# Nanobody substitutions against Escherichia coli YdbL

A leucine on a helix of YdbL, a probable chaperone-like protein from Escherichia coli, lay beneath the CDR3 loop of the starting nanobody. Around it stretched a mostly helical site of mixed hydrophobic, amide and charged side chains.

Target sequence: LTLDEARTQGRVGETFYGYLVALKTDAETEKLVADINAERKASYQQLAKQNNVSVDDIAKLAGQKLVARAKPGEYVQGINGKWVRKF

Starting nanobody: QVQLQESGGGLVQPGGSLRLSCAASGFNFSDVGMYWVRQAPGEGREWVSVISFNGGYIYYADSVKGRFTIARDNVKNTLYLLMDSLKSDDTAVYYCAAVEIIDGHGLVKSHWGQGTQVTVSS

Modelled complex:
């Protein structure tokens, strides 16, 4: 399972906080989300350490763009915290 | 070639104001989050403020909240820091930085400016 496949199939969603959420409970989806989020967290931590900026702020900067990049049909977290399928 | 060039620093009296600019080239400025970091002599870097690619997320360090305003102009590819009510503790080299998402998984890297000196002294 690739991330692009999971996005297209509605199995994952992007958040404003820079991390994916699994929208399905199967082991394959949960493993993909865990693996991607571990990679992202390590990347955010590296920049946060280099710049003495909080990991959460780096993650939120990335999350704003990751949500905006989502293609039509993919899921993102809306401002109200609900999941929204992009047009 | 990715470039970030800060300007607008200088010597100012306590209580004064400055506007820093950060001109960007060599990458898609409207795709990246931006932040300001400062470094006083003999100290580590201190983050100042962050702004997301579209301005939808803005946050300030407690030490500058209410006095500094971060802004961006995605048409002119420029990041700003408006500094009011300056204090001696604000004396530092100010750097702008960009956070770029570098792949389809969401991994990030940063780009740095060269810094501009702000000195607050009576």
């Amino acid at each position: 399972l690739t991330l692009d496949e999971a996005r297209t199939q509605g199995r994952v969603g992007e958040t404003f906080y820079g991390y994916l959420v699994a929208l399905k409970t199967d082991a394959e989806t949960e493993k993909l989300v865990a693996d991607i989020n571990a990679e992202r967290k390590a990347s955010y931590q590296q920049l946060a350490k280099q710049n003495n900026v909080s990991v959460d702020d780096i993650a939120k900067l990335a999350g704003q763009k990751l949500v905006a990049r989502a293609k039509p049909g993919e899921y993102v977290q809306g401002i109200n915290g609900k999941w929204v399928r992009k047009f | 070639q990715v470039q970030l060039q800060e300007s607008g620093g200088g010597l100012v009296q306590p209580g004064g104001s400055l506007r820093l600019s950060c001109a960007a080239s060599g990458f898609n400025f409207s795709d990246v989050g931006m932040y300001w970091v400062r470094q006083a002599p003999g100290e580590g870097r201190e983050w100042v403020s962050v702004i997301s690619f579209n301005g939808g997320y803005i946050y300030y360090a407690d030490s500058v909240k209410g006095r500094f305003t971060i802004a961006r102009d995605n048409v002119k590819n420029t990041l700003y820091l408006l500094m009011d009510s300056l204090k001696s503790d604000d004396t530092a080299v100010y750097y702008c930085a960009a956070v770029e998402i570098i792949d389809g998984h969401g991994l990030v890297k940063s780009h740095w400016g060269q810094g501009t000196q702000v000195t607050v002294s009576s």

All structures and outcomes here were predicted by a model, and no binding was measured. Residues are numbered sequentially along each chain, not by an antibody scheme. Each variant was built on the best design so far, called the reference.

## I101Y

Binder Ile101, in CDR3, lay against target Ala62, Lys65, Leu66 and Arg69. As a result of I101Y, predicted affinity fell sharply, and isoleucine stayed. The variant could not be placed reliably on the target, so no contacts explain the loss, though the ring may have been too bulky.

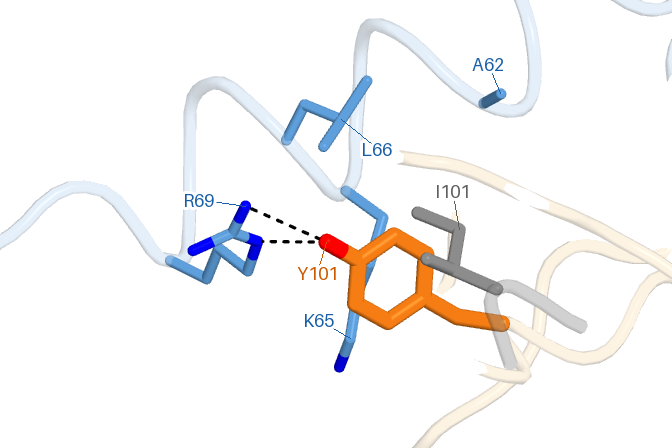
I101Y beside target Ala62, Lys65, Leu66 and Arg69, with the old side chain gray, the new one orange and target residues blue. Throughout, dashed lines are the polar contacts of just the one model drawn; the description keeps to bonds found in a majority of the models.

## F53H

Binder Phe53, in CDR2, rested on target Gln64, Lys65 and Ala68. Versus the reference, F53H was predicted to bind worse and was dropped. Histidine kept Gln64 and Lys65 but lost Ala68, suggesting that a smaller, more polar ring covered this helix less well.

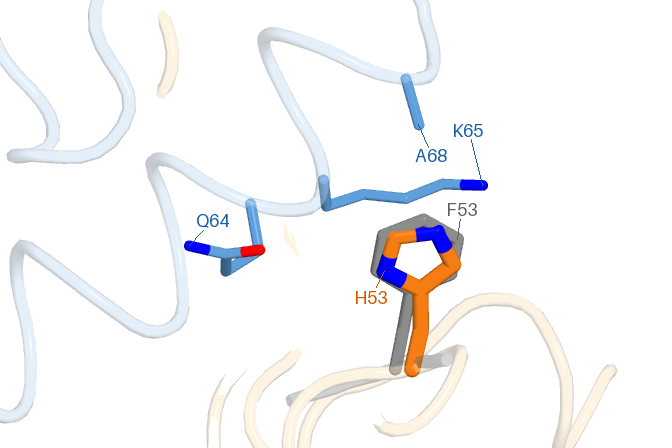
F53H with target Gln64, Lys65 and Ala68.

## G104P

G104P replaced a CDR3 glycine that only grazed target Leu3 and Arg7. Predicted binding went up, and the variant became the reference. Proline hardly touched them either, but binder Asp103 gained a salt bridge to target Arg69 and binder Leu107 reached target Arg40, while binder Ile101 lost target Leu66. Proline restricts the backbone, so it probably helped by shaping the loop.

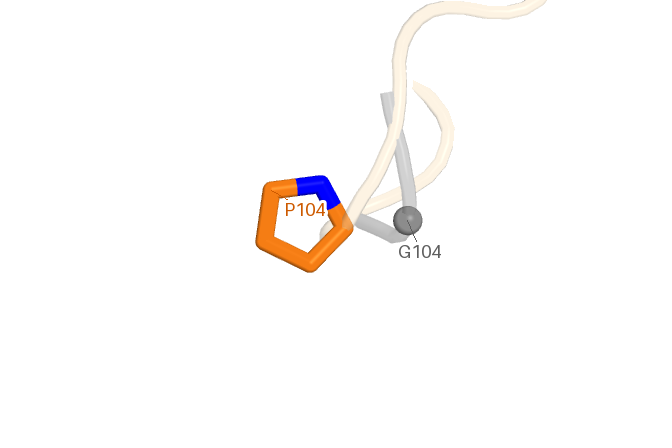
G104P, with no target residue near enough to be drawn.

## F53W

F53W enlarged the binder ring lying on target Gln64, Lys65 and Ala68. Computed affinity held about level, and phenylalanine was retained. Tryptophan lost Gln64, and binder Ser52 and Tyr57 lost packing on target Gln64 and Lys60, respectively. Binder Ile101 regained target Leu66, perhaps offsetting those losses.

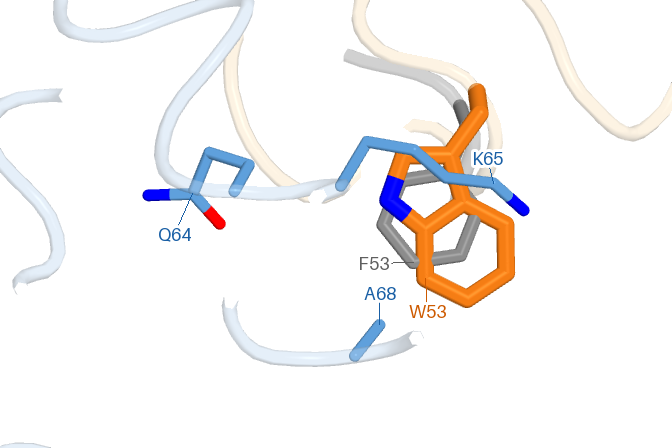
F53W with target Gln64, Lys65 and Ala68.

## L107G

Binder Leu107, in CDR3, covered target Glu39, Arg40 and Ser43. Against the reference, L107G bound worse in the model and was set aside. Glycine merely brushed Ser43, and the links from binder Asp103 to target Arg69 and binder His105 to target Glu39 disappeared. Leucine likely supplied both packing and support for the loop.

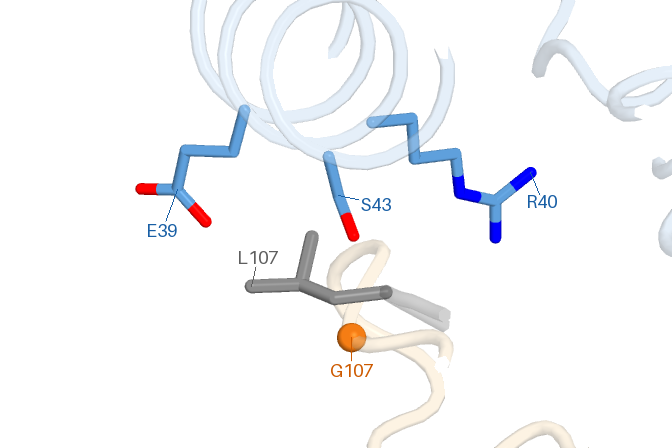
L107G with target Glu39, Arg40 and Ser43.

## H105S

Binder His105, in CDR3, touched target Ile36, hydrogen-bonded to Glu39 and made a backbone hydrogen bond with Arg40. The prediction for H105S was weaker binding, so histidine stayed. Serine preserved only the backbone bond, presumably being too short to reach Ile36 or Glu39.

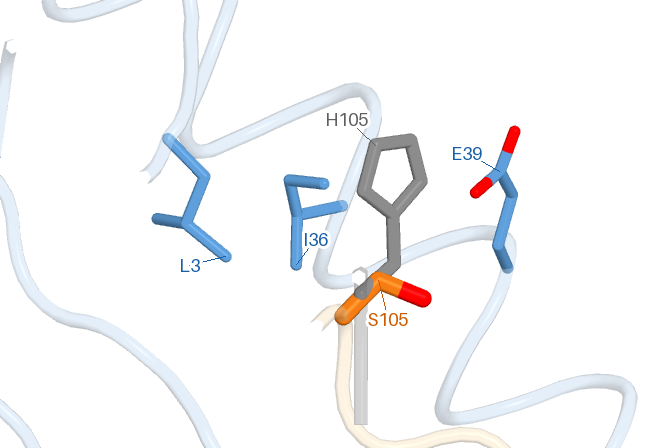
H105S with target Leu3, Ile36 and Glu39.

## V99L, L107N and S110Q

In the binder's CDR3, Val99 skimmed target Leu61, Leu107 covered target Glu39, Arg40 and Ser43, and Ser110 touched target Leu47. As a result of V99L, L107N and S110Q together, predicted affinity decreased, leaving the reference unchanged.

Leu99 reached target Leu47, Ile58, Leu61 and Ala62, and Gln110 added hydrogen bonds to target Gln50 and Asn51, but Asn107 kept only Ser43. Lost packing at 107 may have outweighed the gains, although this variant alone could not separate them.

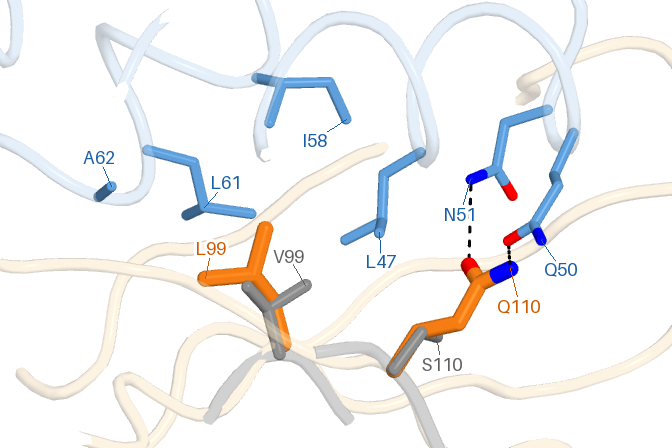
V99L and S110Q with target Leu47, Gln50, Asn51, Ile58, Leu61 and Ala62.

## S110Q

S110Q alone lengthened the binder side chain resting on target Leu47. Versus the reference, it was predicted to bind better, and it was carried forward with G104P. Glutamine kept Leu47 and hydrogen-bonded to target Gln50 and Asn51, with no changes elsewhere. Its longer reach apparently brought an amide, which both donates and accepts hydrogen bonds, to the target's own amides.

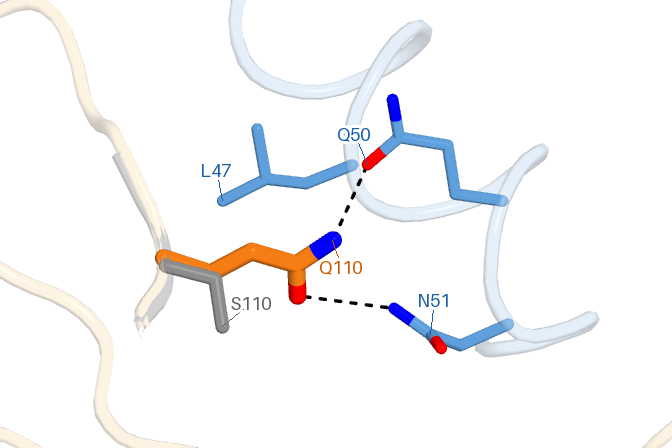
S110Q with target Leu47, Gln50 and Asn51.

## Q110E

Q110E put an acid in place of the binder amide contacting target Leu47, Gln50 and Asn51. Predicted binding was far down, and glutamine stayed. Glutamate kept Leu47 and Asn51 but lost the bond to Gln50, plausibly because a carboxylate cannot donate a hydrogen bond. Binder Arg45 and Tyr57 also lost their bonds to target Asn52 and Asp57, respectively.

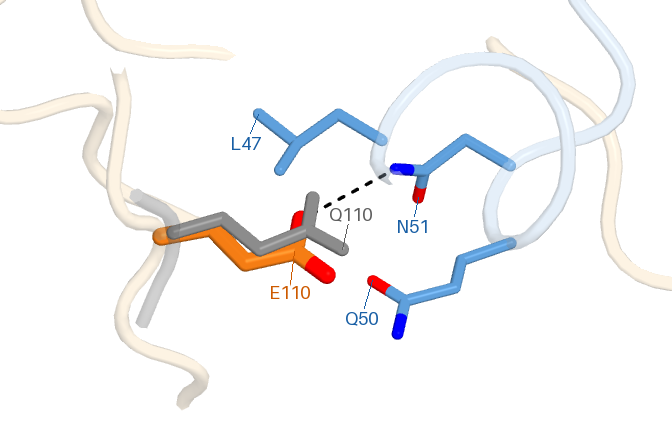
Q110E with target Leu47, Gln50 and Asn51.

## M34L, D103N and L107N

Binder Met34, in CDR1, grazed target Leu61. In CDR3, Asp103 formed a salt bridge with target Arg69, and Leu107 covered target Glu39, Arg40 and Ser43. With M34L, D103N and L107N, computed affinity decreased, and the set was not kept.

Leu34 remained peripheral, Asn103 traded the salt bridge for a backbone hydrogen bond to Arg69, and Asn107 again held only Ser43. Either CDR3 change could have contributed to the loss.

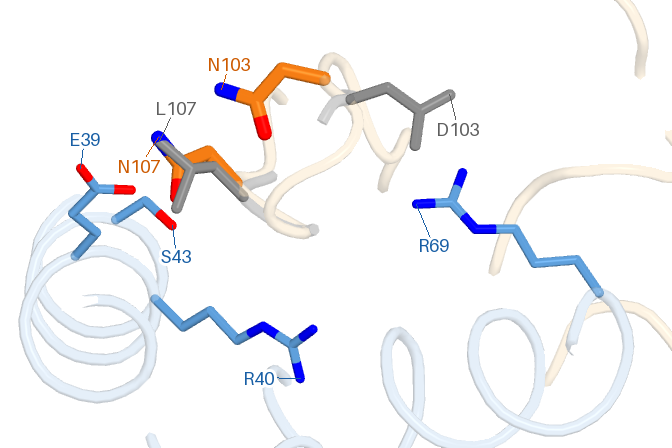
L107N and D103N with target Glu39, Arg40, Ser43 and Arg69.

## F53W with Gln110 present

F53W again replaced the binder ring on target Gln64, Lys65 and Ala68, now in a reference carrying S110Q. Against that reference, it was predicted to bind worse and was dropped. Tryptophan again lost Gln64, while binder Tyr35 lost target Asn51 and binder Arg45 lost target Asn52. The larger ring may have shifted the whole nanobody, at a cost that depended on the surrounding sequence.

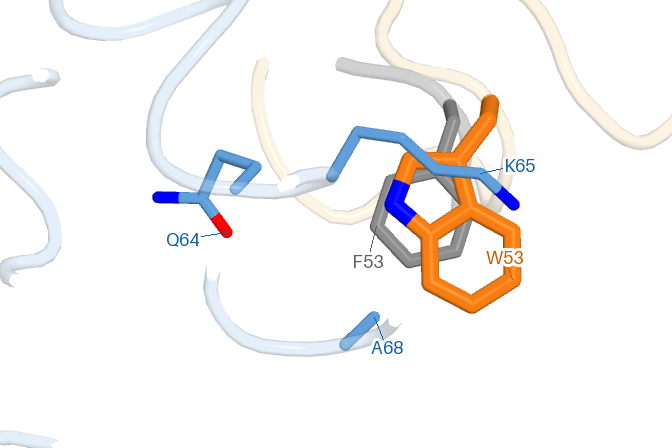
F53W beside target Gln64, Lys65 and Ala68.

## F53Q

F53Q exchanged the binder ring on target Gln64, Lys65 and Ala68 for a flexible amide. The prediction was much weaker binding, so phenylalanine remained. No dependable bound structure emerged, but the result was consistent with a need for a flat, nonpolar surface here.

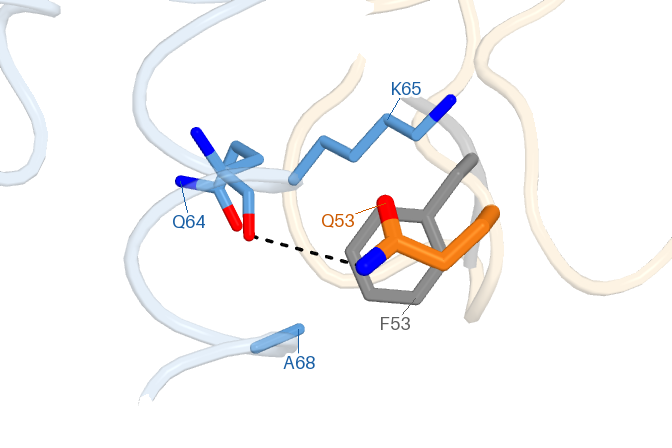
F53Q with target Gln64, Lys65 and Ala68.

## N28S, V99L and L107N

Binder Asn28, in CDR1, had no stable target contact, Val99 now touched target Leu47, and Leu107 covered target Glu39, Arg40 and Ser43. As a result of N28S, V99L and L107N, modelled affinity dropped steeply, and the reference stood.

Ser28 made no lasting contact, Leu99 added target Leu61 and Ala62, and Asn107 kept only Ser43. Binder Asp31 also lost packing on target Lys65. Every variant containing L107N had fared worse, making it a suspect, though it had not been tested alone.

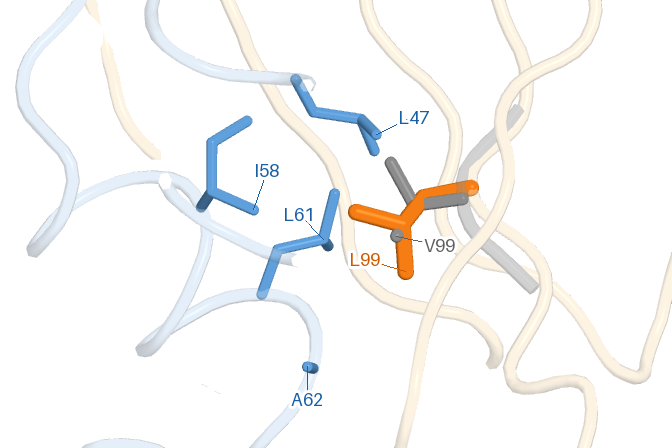
V99L with target Leu47, Ile58, Leu61 and Ala62.

## M34L, V99L and D103N

In the binder, Met34 grazed target Leu61, Val99 touched target Leu47, and Asp103 paired with target Arg69. Versus the reference, the combination of M34L, V99L and D103N was predicted to bind better, and all three were carried forward.

Leu34 had no persistent target contact, Leu99 spanned target Leu47, Leu61 and Ala62, and Asn103 made a backbone hydrogen bond with Arg69. Binder Tyr35 and Trp47 gained packing, while binder Tyr35 and Tyr57 lost hydrogen bonds. Fuller hydrophobic contact with Leu107 still in place was a plausible cause, but no single substitution could be credited.

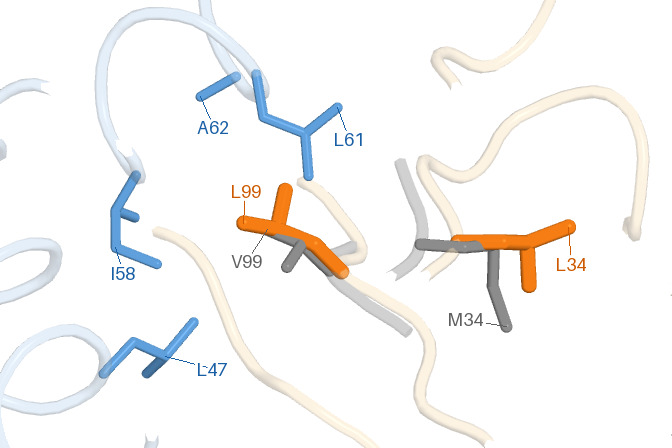
V99L and M34L with target Leu47, Ile58, Leu61 and Ala62.

## V108Y

Binder Val108, in CDR3, nestled against target Ser43, Tyr44 and Leu47, with a backbone hydrogen bond to Ser43. For V108Y, predicted binding was far down, and valine stayed. The model found no trustworthy placement, perhaps because tyrosine could not fit where the loop ran so close to the helix.

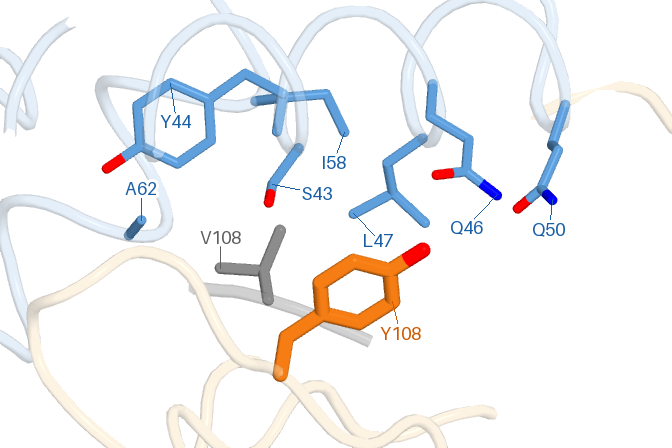
V108Y with target Ser43, Tyr44, Gln46, Leu47, Gln50, Ile58 and Ala62.

## V32L, V108L and K109E

Binder Val32, in CDR1, lacked a steady contact. In CDR3, Val108 sat against target Ser43, Tyr44 and Leu47, and Lys109 skimmed that same leucine. With V32L, V108L and K109E, expected affinity fell sharply, and none was kept. The bound arrangement was too uncertain to interpret. Crowding at 108 would agree with the tyrosine result, but the charge reversal or the CDR1 change could also have been responsible.

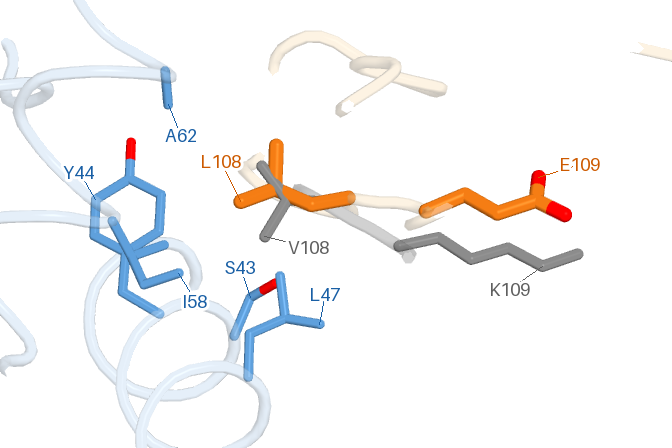
V108L and K109E with target Ser43, Tyr44, Leu47, Ile58 and Ala62.

## F53D, I101Y and P104W

In the binder, Phe53 lay on target Gln64, Lys65 and Ala68, Ile101 touched target Lys65 and Leu66, and Pro104 now made a backbone hydrogen bond with target Arg69. Against the reference, the variant with F53D, I101Y and P104W was predicted to bind far worse and was discarded. It gave no reliable complex. I101Y had been damaging alone, and losing the ring at 53 or the proline may have added to the cost.

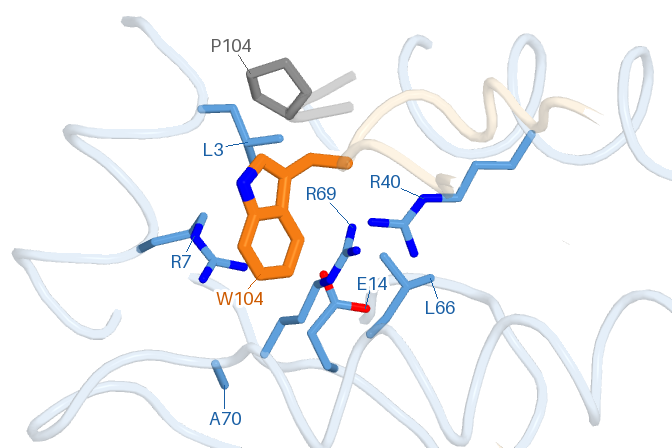
P104W with target Leu3, Arg7, Glu14, Arg40, Leu66, Arg69 and Ala70.

## The resulting design

The best design carried M34L, V99L, D103N, G104P and S110Q. It was predicted to bind far better than the starting nanobody, with moderate confidence in the modelled interface.

Final sequence: QVQLQESGGGLVQPGGSLRLSCAASGFNFSDVGLYWVRQAPGEGREWVSVISFNGGYIYYADSVKGRFTIARDNVKNTLYLLMDSLKSDDTAVYYCAALEIINPHGLVKQHWGQGTQVTVSS

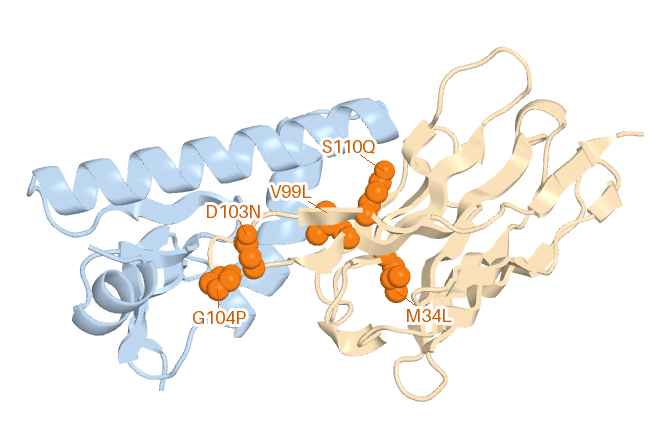
The final complex, with the target pale blue, the binder pale orange and side chains that differ from the start as orange spheres.

## What YdbL wants from a binder

The predictions favored aliphatic CDR3 side chains along the target helices: Ile101 on target Lys65 and Leu66, Leu107 on target Glu39 and Ser43, and a compact Val108 on target Ser43, Tyr44 and Leu47. Binder Leu99 extended this surface to target Leu61 and Ala62, though it was favored only together with M34L and D103N. In CDR2, phenylalanine at 53 suited target Gln64, Lys65 and Ala68, and tryptophan at best matched it.

For polar contacts, the model preferred binder His105 near target Glu39 and a neutral Gln110 beside target Gln50 and Asn51. It also favored proline at 104, probably for loop shape. It argued against tyrosine at 101 or 108, polar replacements at 53, serine at 105, glutamate at 110, and glycine or, less certainly, asparagine at 107.